Side-chain swaps in a minibinder against an Imperialibacter protein

The target is a carboxypeptidase regulatory-like domain-containing protein from Imperialibacter.

Target sequence: MQFFKILSLALALSVFGCKRPAAKQSNAVVVTGTVFETQSYCGGAAPSEDRLAQMKIPKPLAGKVIYLKSGKVNNPEAPVVAEVTADERGEFSVSLEPGFYVMVDEKRVDKASYNYMMSNFAEKTENYTAVDKACLDKWVAEANLVFEVLAEANEPLNVTFHKPCSWNSFPCVTFIGERPR

Starting binder, 69 residues: QKEIFEDFFKYKMKFEKKEEEYLEEGGKKGSESYKKFKNDFFENFKKEKGLKDEEFKLLLRMFNVDYEQ

Predicted structure:
Amino acid sequence: MQFFKILSLALALSVFGCKRPAAKQSNAVVVTGTVFETQSYCGGAAPSEDRLAQMKIPKPLAGKVIYLKSGKVNNPEAPVVAEVTADERGEFSVSLEPGFYVMVDEKRVDKASYNYMMSNFAEKTENYTAVDKACLDKWVAEANLVFEVLAEANEPLNVTFHKPCSWNSFPCVTFIGERPR
Amino acid sequence: QKEIFEDFFKYKMKFEKKEEEYLEEGGKKGSESYKKFKNDFFENFKKEKGLKDEEFKLLLRMFNVDYEQ
Repeated sequence: MQFFKILSLALALSVFGCKRPAAKQSNAVVVTGTVFETQSYCGGAAPSEDRLAQMKIPKPLAGKVIYLKSGKVNNPEAPVVAEVTADERGEFSVSLEPGFYVMVDEKRVDKASYNYMMSNFAEKTENYTAVDKACLDKWVAEANLVFEVLAEANEPLNVTFHKPCSWNSFPCVTFIGERPR
Repeated sequence: QKEIFEDFFKYKMKFEKKEEEYLEEGGKKGSESYKKFKNDFFENFKKEKGLKDEEFKLLLRMFNVDYEQ
């Protein structure tokens, strides 16, 4: 009776060990980084040199959602392999297998923004030129960051997003209206 | 239809003016009253234009308007 109880315990440990992630061992490593934002000066009056210098300094961007895809160029139709949100310090952490990745935001994660530009800017409008399709095709294939994940230690990533003035919100068109103010 | 983004552009400029007034009167961007003010302002545009949810969300995206619902 005692030997069977001990043997049953050993089998339970063996079954428990066989069910461990070792049978599905991932080569994933933890990658960390920080999301930053810069912004354009949008005032009517010329800014001081000190203000311009301050506006060029990237600042941590909390709450930004970023999307990762495999590859060296962005494919808006390819699946998202990871979605991460920057914390209150602009920091993020994600587990990734070794390989090449692109990092984009909501504007390039899918085709919705591209299709919006093609549909609404096919012709010149009141405030904008017609969209340059060659430019837009290049723009949608770009990423905010292209990086490699190594099997060993990886350096922390830095990714910067730019906040433009409202009249410059659209890719591959030129503002031809009157600036506010 | 093709002019909806032109209308939204002007509306966002109007928002920015009203936001400036709100802040000058002591309002704070982190407050619940600011969130309500901003959300109500853009919901009025959605209502006035009869936009479906996905059309409205795409306009907000294209114009970089952070919108929390």

All structures and outcomes described here are computed predictions, and none rests on a binding measurement.

The first step is Arg61→Tyr, in helix 3 of the starting binder, which serves as the reference. The arginine forms a salt bridge with the target's Asp110, hydrogen-bonds to the backbone of Glu106 and lies against Glu106 and Lys107. Predicted affinity decreases sharply, and the variant cannot be placed on the target with confidence. Tyrosine has neither the positive charge nor the flexible reach of arginine, so it is probably ill suited to this acidic patch.

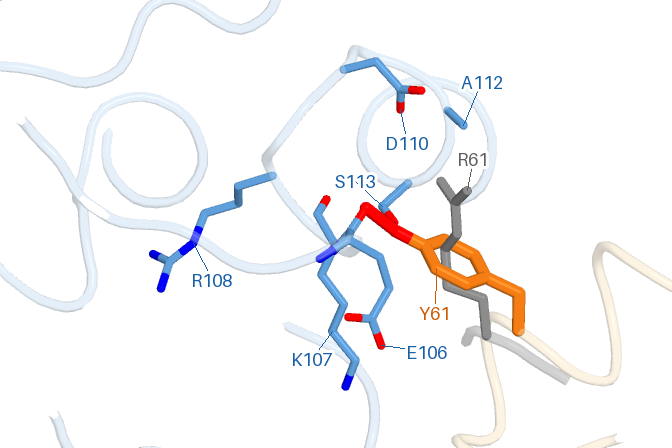
Arg61→Tyr near the target's Glu106, Lys107 and Asp110, with the old side chain in gray, the new one in orange and target residues in blue. Only one of the repeated predictions is pictured each time, with dashes for its possible hydrogen bonds; the description keeps to bonds found in a majority of the models.

Glu6→Arg alters helix 1, where the glutamate hydrogen-bonds to the target's Thr125 and to the backbone of Glu126 and Asn127, despite sitting near the like charge of Glu126. The swap is predicted to be strongly deleterious. No reliable pose emerges. Reversing the charge might seem to suit Glu126, but arginine is longer and cannot accept hydrogen bonds as a carboxylate does, which may matter more here.

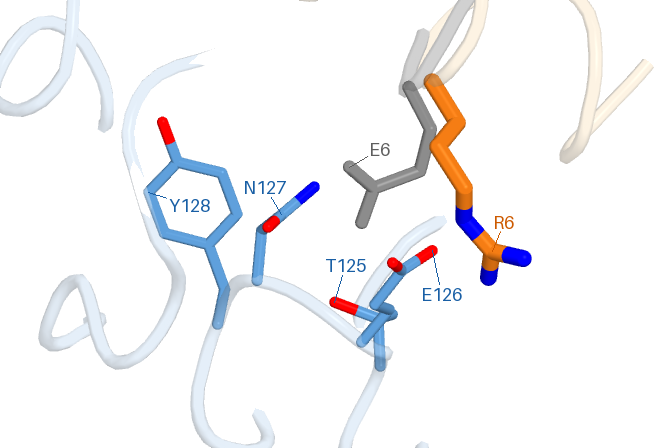
Glu6→Arg beside target residues Thr125 to Tyr128.

Glu6→Leu replaces the same glutamate, bonded to the target's Thr125–Asn127 stretch, with a nonpolar side chain. The result is a much poorer predicted binder, again with an uncertain pose. Leucine removes the charge repulsion along with the side-chain hydrogen bonds, and in this sequence the trade appears unfavorable.

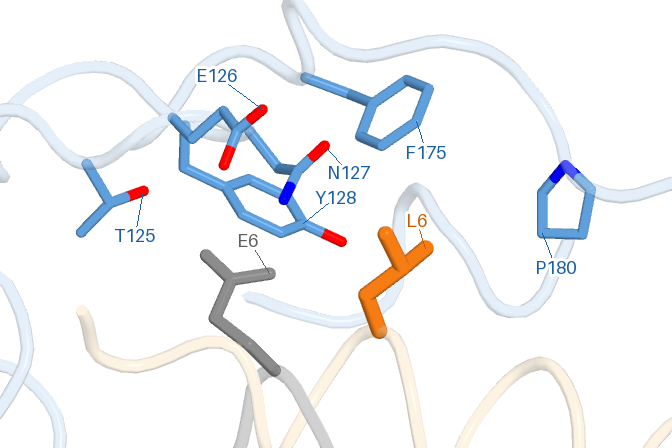
Glu6→Leu with the target's Thr125, Glu126, Asn127 and Tyr128.

The next step, Leu58→Trp, enlarges a helix 3 residue that rests on the target's Ala112 and Tyr116. Predicted affinity decreases steeply, and the model finds no convincing arrangement of the complex. A plausible reading is that the indole ring is too bulky for a spot where leucine fits against the target's helix.

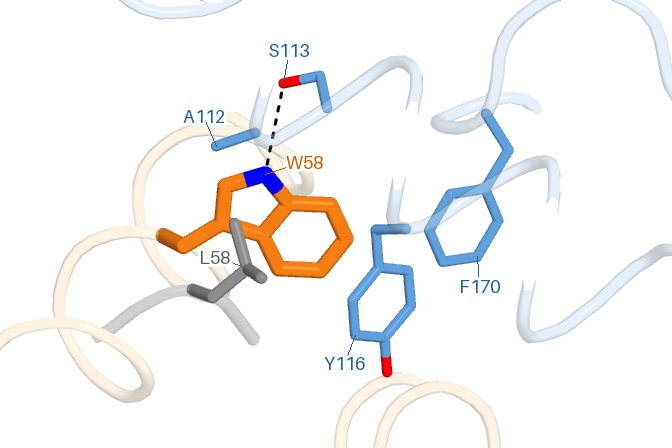
Leu58→Trp facing Ala112, Ser113 and Tyr116 of the target.

Glu16→Pro/Leu58→Glu changes both contacting helices. The binder's Glu16 hydrogen-bonds to the target's Ser166, while Leu58 makes the nonpolar contact with Ala112 and Tyr116. Together the swaps are predicted to be highly deleterious, leaving no dependable pose. Proline can distort a helix and glutamate puts a charge on a hydrophobic contact, so either or both could be responsible.

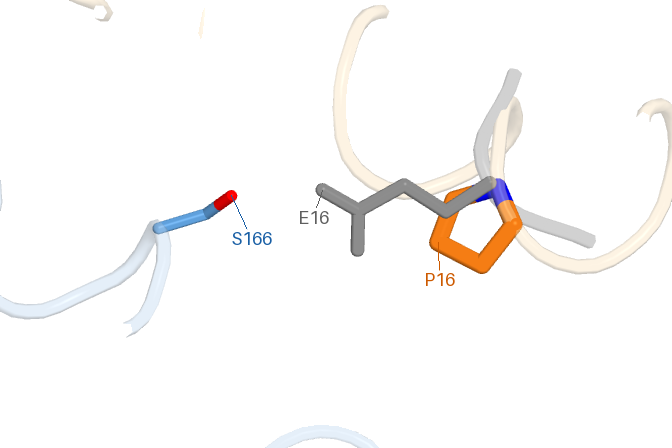
Glu16→Pro near the target's Ser166, with the variant laid onto the earlier design's pose.

Glu16→Asp keeps the charge but shortens the side chain that bonds to the target's Ser166. Predicted affinity increases, and this variant becomes the reference. Aspartate retains the hydrogen bond. Elsewhere, the binder's Phe9 gains contact with the target's Tyr128 and its Asn64 bonds to Ser169, while Phe5 and Glu6 lose their hold on Thr125. The shorter side chain may secure the same bond with less loss of flexibility, although the contacts alone do not settle the cause.

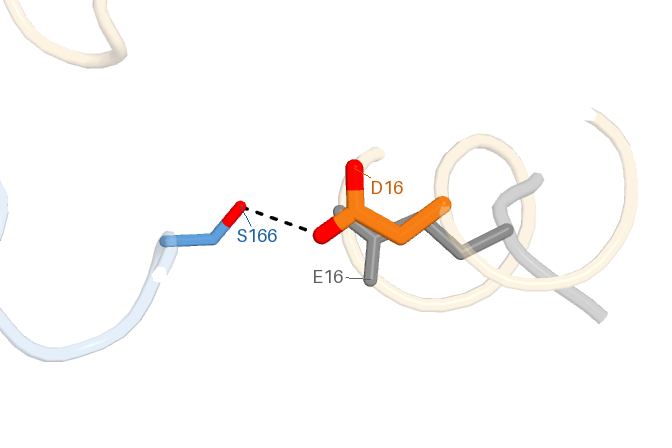
Glu16→Asp next to the target's Ser166.

Phe9→Leu reduces a helix 1 side chain that lies against the target's Tyr128, Trp167 and Phe175. The variant is a better predicted binder, and Leu9 joins Asp16 in the reference. Leucine keeps Tyr128 and Trp167 and touches Ser166 in place of Phe175. The binder's Phe5 and Glu6 regain Thr125, though the bond from its Asn64 to Ser169 disappears. A compact, branched side chain may let the start of helix 1 settle more closely on the target.

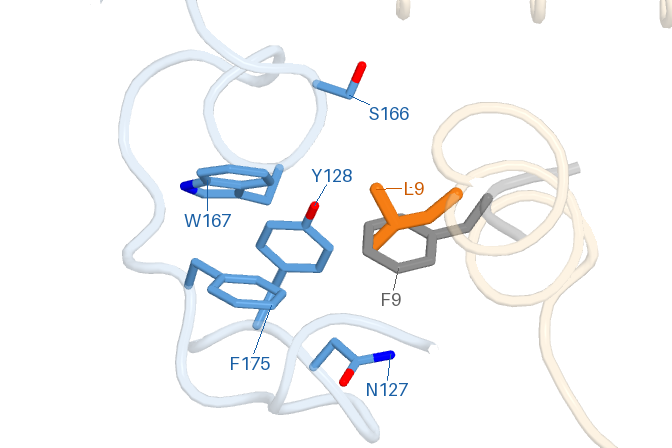
Phe9→Leu among the target's Tyr128, Ser166, Trp167 and Phe175.

Glu6→Asp shortens a residue that now hydrogen-bonds to the target's Thr125 and Asn127 and to the backbone of Glu126 and Asn127. This swap is predicted to be deleterious, and Glu6 stays. Aspartate keeps a bond to Asn127 but loses the others, and it remains close to the negative charge of Glu126. It seems to pay the electrostatic cost of an acid without reaching the partners that compensate for it.

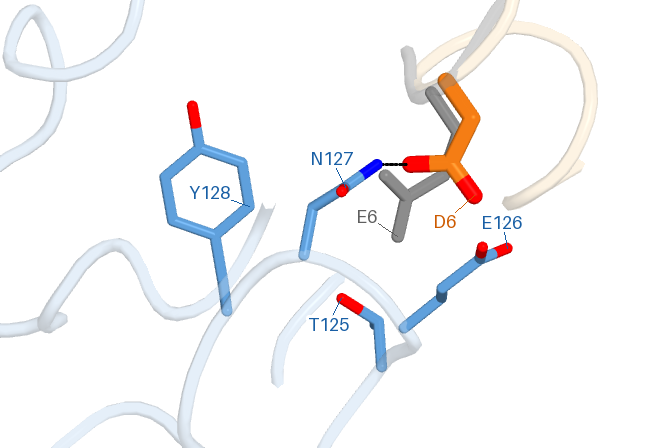
Glu6→Asp alongside the target's Thr125, Glu126 and Asn127.

Phe5→Leu removes a helix 1 ring that touches the target's Asn120, Phe121, Thr125, Tyr128 and Phe170. Predicted affinity is essentially unchanged, so the reference keeps phenylalanine. Leucine holds on to Phe121 and Phe170 and picks up Tyr116, while the binder's Leu9 gains contact with Asn127. This largely aromatic patch apparently accepts either hydrophobic side chain.

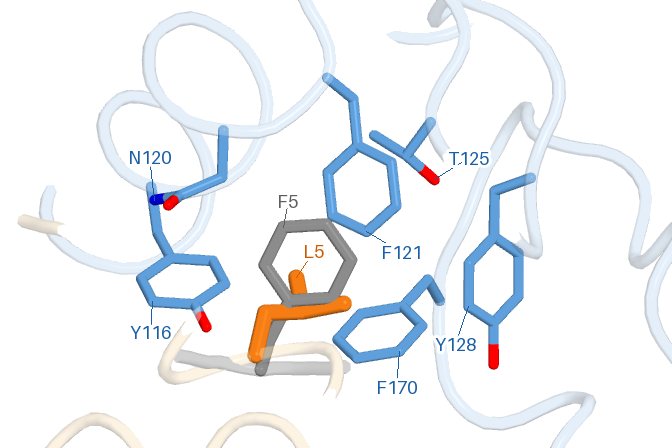
Phe5→Leu against the target's Tyr116, Phe121, Tyr128 and Phe170.

Asp16→Pro/Arg61→Phe replaces the binder's hydrogen-bond partner for the target's Ser166 and its salt-bridge partner for Asp110. The pair gives a far poorer predicted binder, with no trustworthy pose. The damage cannot be divided between the swaps, but it agrees with the earlier results for an aromatic ring at position 61 and for the pair that included Pro16.

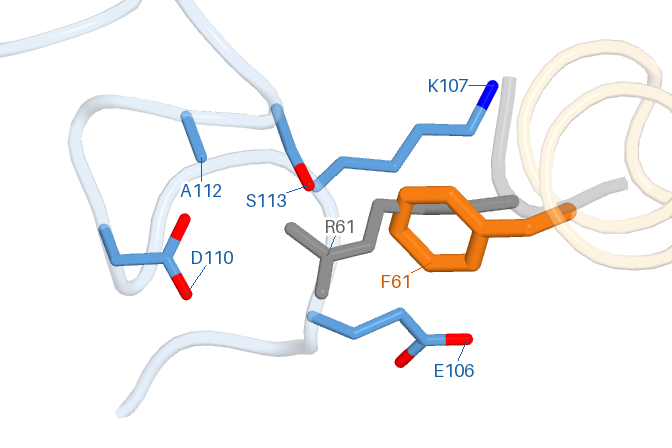
Arg61→Phe near the target's Glu106, Lys107 and Asp110.

Glu21→Ala/Leu23→Tyr changes two residues farther along helix 1, neither in steady contact with the target. The combination is predicted to be neutral and is not carried forward. The new side chains make no lasting contact either, which probably explains the indifference. A salt bridge appears between the binder's Lys29 and the target's Glu37, without evident benefit.

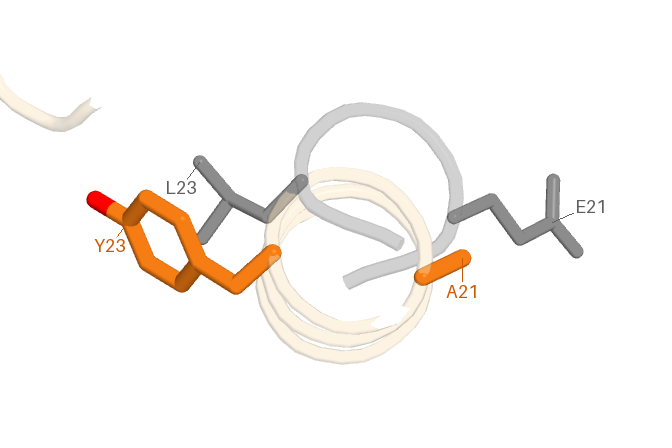
Glu21→Ala/Leu23→Tyr, with no target residue close enough to be drawn.

Glu3→Asp shortens a residue near the binder's N-terminus that only grazes the target's Asn120. Predicted affinity stays about level, and the reference is unaltered. Aspartate brushes Thr125 instead, suggesting that this position is too peripheral for the length of its acid to matter.

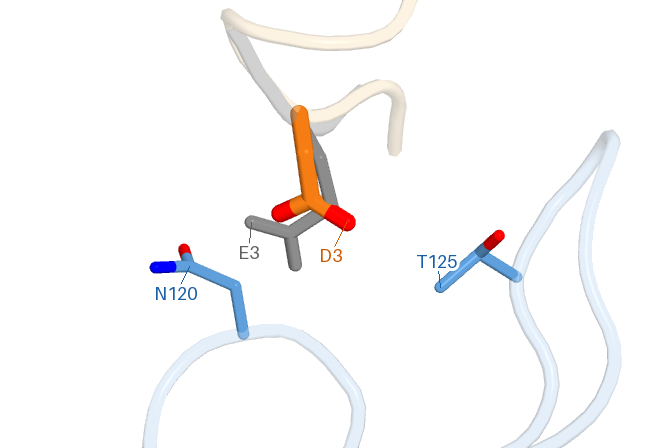
Glu3→Asp near Asn120 and Thr125 of the target.

Leu9→Met returns to the binder residue that meets the target's Tyr128, Ser166 and Trp167. Predicted affinity decreases, so leucine is retained. Methionine reaches Phe175, as phenylalanine did, but gives up Tyr128, and the binder's Phe5 and Glu6 again lose Thr125. Both longer side chains thus coincide with looser contact at the start of helix 1, which supports the inference that leucine suits the available space better.

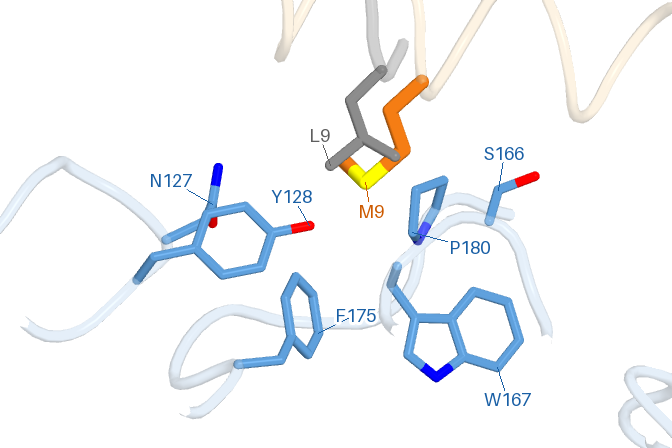
Leu9→Met among the target's Tyr128, Ser166, Trp167 and Phe175.

Phe63→Val places a small branched residue in helix 3, where the ring rests on the target's Phe170. The swap is predicted to be severely deleterious. Valine makes only glancing contact with Ser169 and Phe170, and the binder's Glu6 loses its bonds to Thr125 and the Glu126 backbone. Losing the contact between the rings may therefore unsettle more than the immediate surroundings.

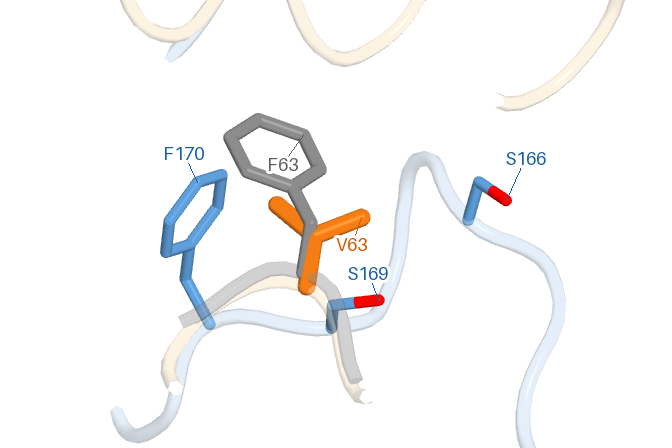
Phe63→Val with the target's Ser166, Ser169 and Phe170.

Lys29→Ala removes a positive charge from a binder loop near the target's Lys163, which is also positive. The predicted effect is neutral, and Lys29 remains. Alanine has no steady contact, while the binder's Leu23 and Glu24 both engage the target's Arg51. Any repulsion between the lysines was presumably weak, as flexible side chains can turn away from each other.

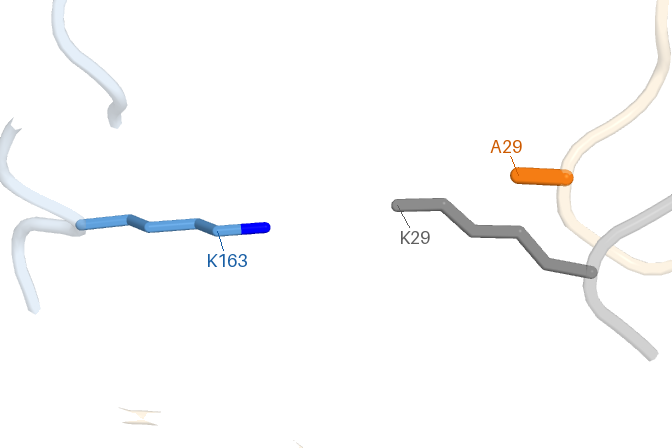
Lys29→Ala near the target's Lys163.

Glu6→Leu/Lys12→Ala replaces two charged residues in helix 1. The binder's Glu6 is hydrogen-bonded along the target's Thr125–Asn127 stretch, close to the charge of Glu126, and Lys12 bonds to Ser166. Predicted affinity increases, and both swaps enter the reference. The pose shifts: Leu6 only skims Asn127, Ala12 bonds to Ser166 through its backbone, and the binder's Gln1 now touches Asn120 and bonds to Thr125.

Leu6 alone was strongly unfavorable in the starting sequence, but the background now also contains Leu9 and Asp16, and Ala12 has not been tested separately, so neither swap can take the credit. Possibly the small alanine allows a new seating in which Gln1 takes over Thr125 and the acid beside Glu126 becomes dispensable.

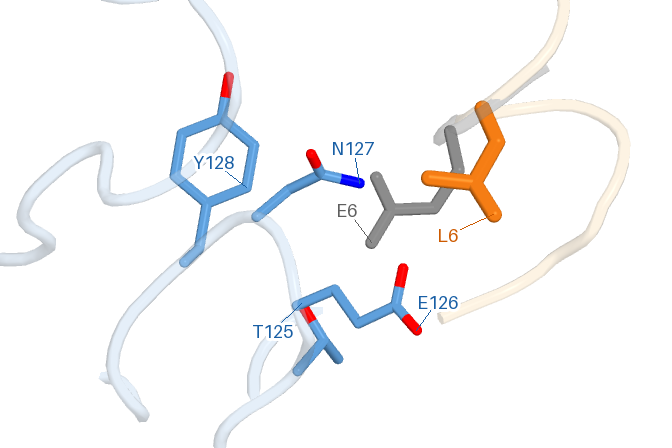
Glu6→Leu beside target residues Thr125 to Tyr128.

Phe63→Leu tries a larger aliphatic residue than valine where the ring now contacts the target's Ser166 and Phe170. The variant is a much poorer predicted binder and is set aside. Leucine still touches Phe170 and bonds to Ser169 through its backbone, but it loses Ser166, while the binder's Gln1 and Lys2 lose Asn120 and Gln1 its bond to Thr125. As with valine, distant contacts suffer, suggesting that the broad, flat ring helps set the binder's orientation.

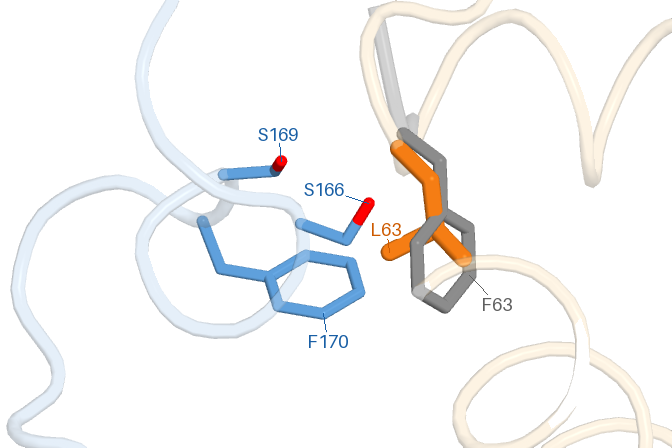
Phe63→Leu with the target's Ser166, Ser169 and Phe170.

The best design overall carries Glu6→Leu/Phe9→Leu/Lys12→Ala/Glu16→Asp. It is a far better predicted binder than the starting sequence, and its interface is modelled with confidence.

Final sequence: QKEIFLDFLKYAMKFDKKEEEYLEEGGKKGSESYKKFKNDFFENFKKEKGLKDEEFKLLLRMFNVDYEQ

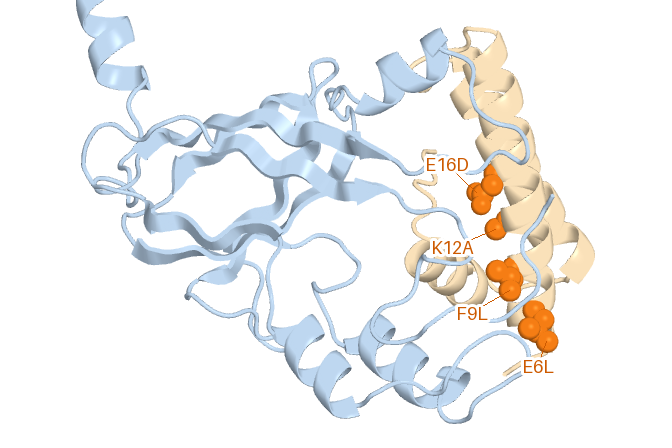
The whole final complex, with the target in pale blue, the binder in pale orange and the side chains that differ from the start as orange spheres.

The predictions favor a binder that covers the target's aromatic surface with well-fitted hydrophobic residues. In helix 3, they favor phenylalanine at 63 against the target's Phe170, leucine at 58 against Ala112 and Tyr116, and arginine at 61 for Asp110 and the Glu106 backbone. The binder's Met62 also lies on Tyr116, Met117 and Phe170, but was never varied.

In helix 1, position 5 accepts phenylalanine or leucine against the target's Phe121 and Phe170, and position 9 prefers leucine against Tyr128 and Trp167. Aspartate at 16 is the favored partner for Ser166. Position 6 depends on context: glutamate beats every lone replacement tried, whereas leucine is favored together with Ala12 in a design already carrying Leu9 and Asp16. The swaps tried at 3, 21, 23 and 29 make little predicted difference. The final model also pairs the binder's Glu20 with the target's Arg51 and its Asn64 with Lys107, though their importance is untested.

The predictions argue against valine or leucine at 63, tryptophan at 58, an aromatic ring at 61, methionine at 9, and arginine or aspartate at 6. Proline at 16 and glutamate at 58 also look risky, although they were tested only in pairs.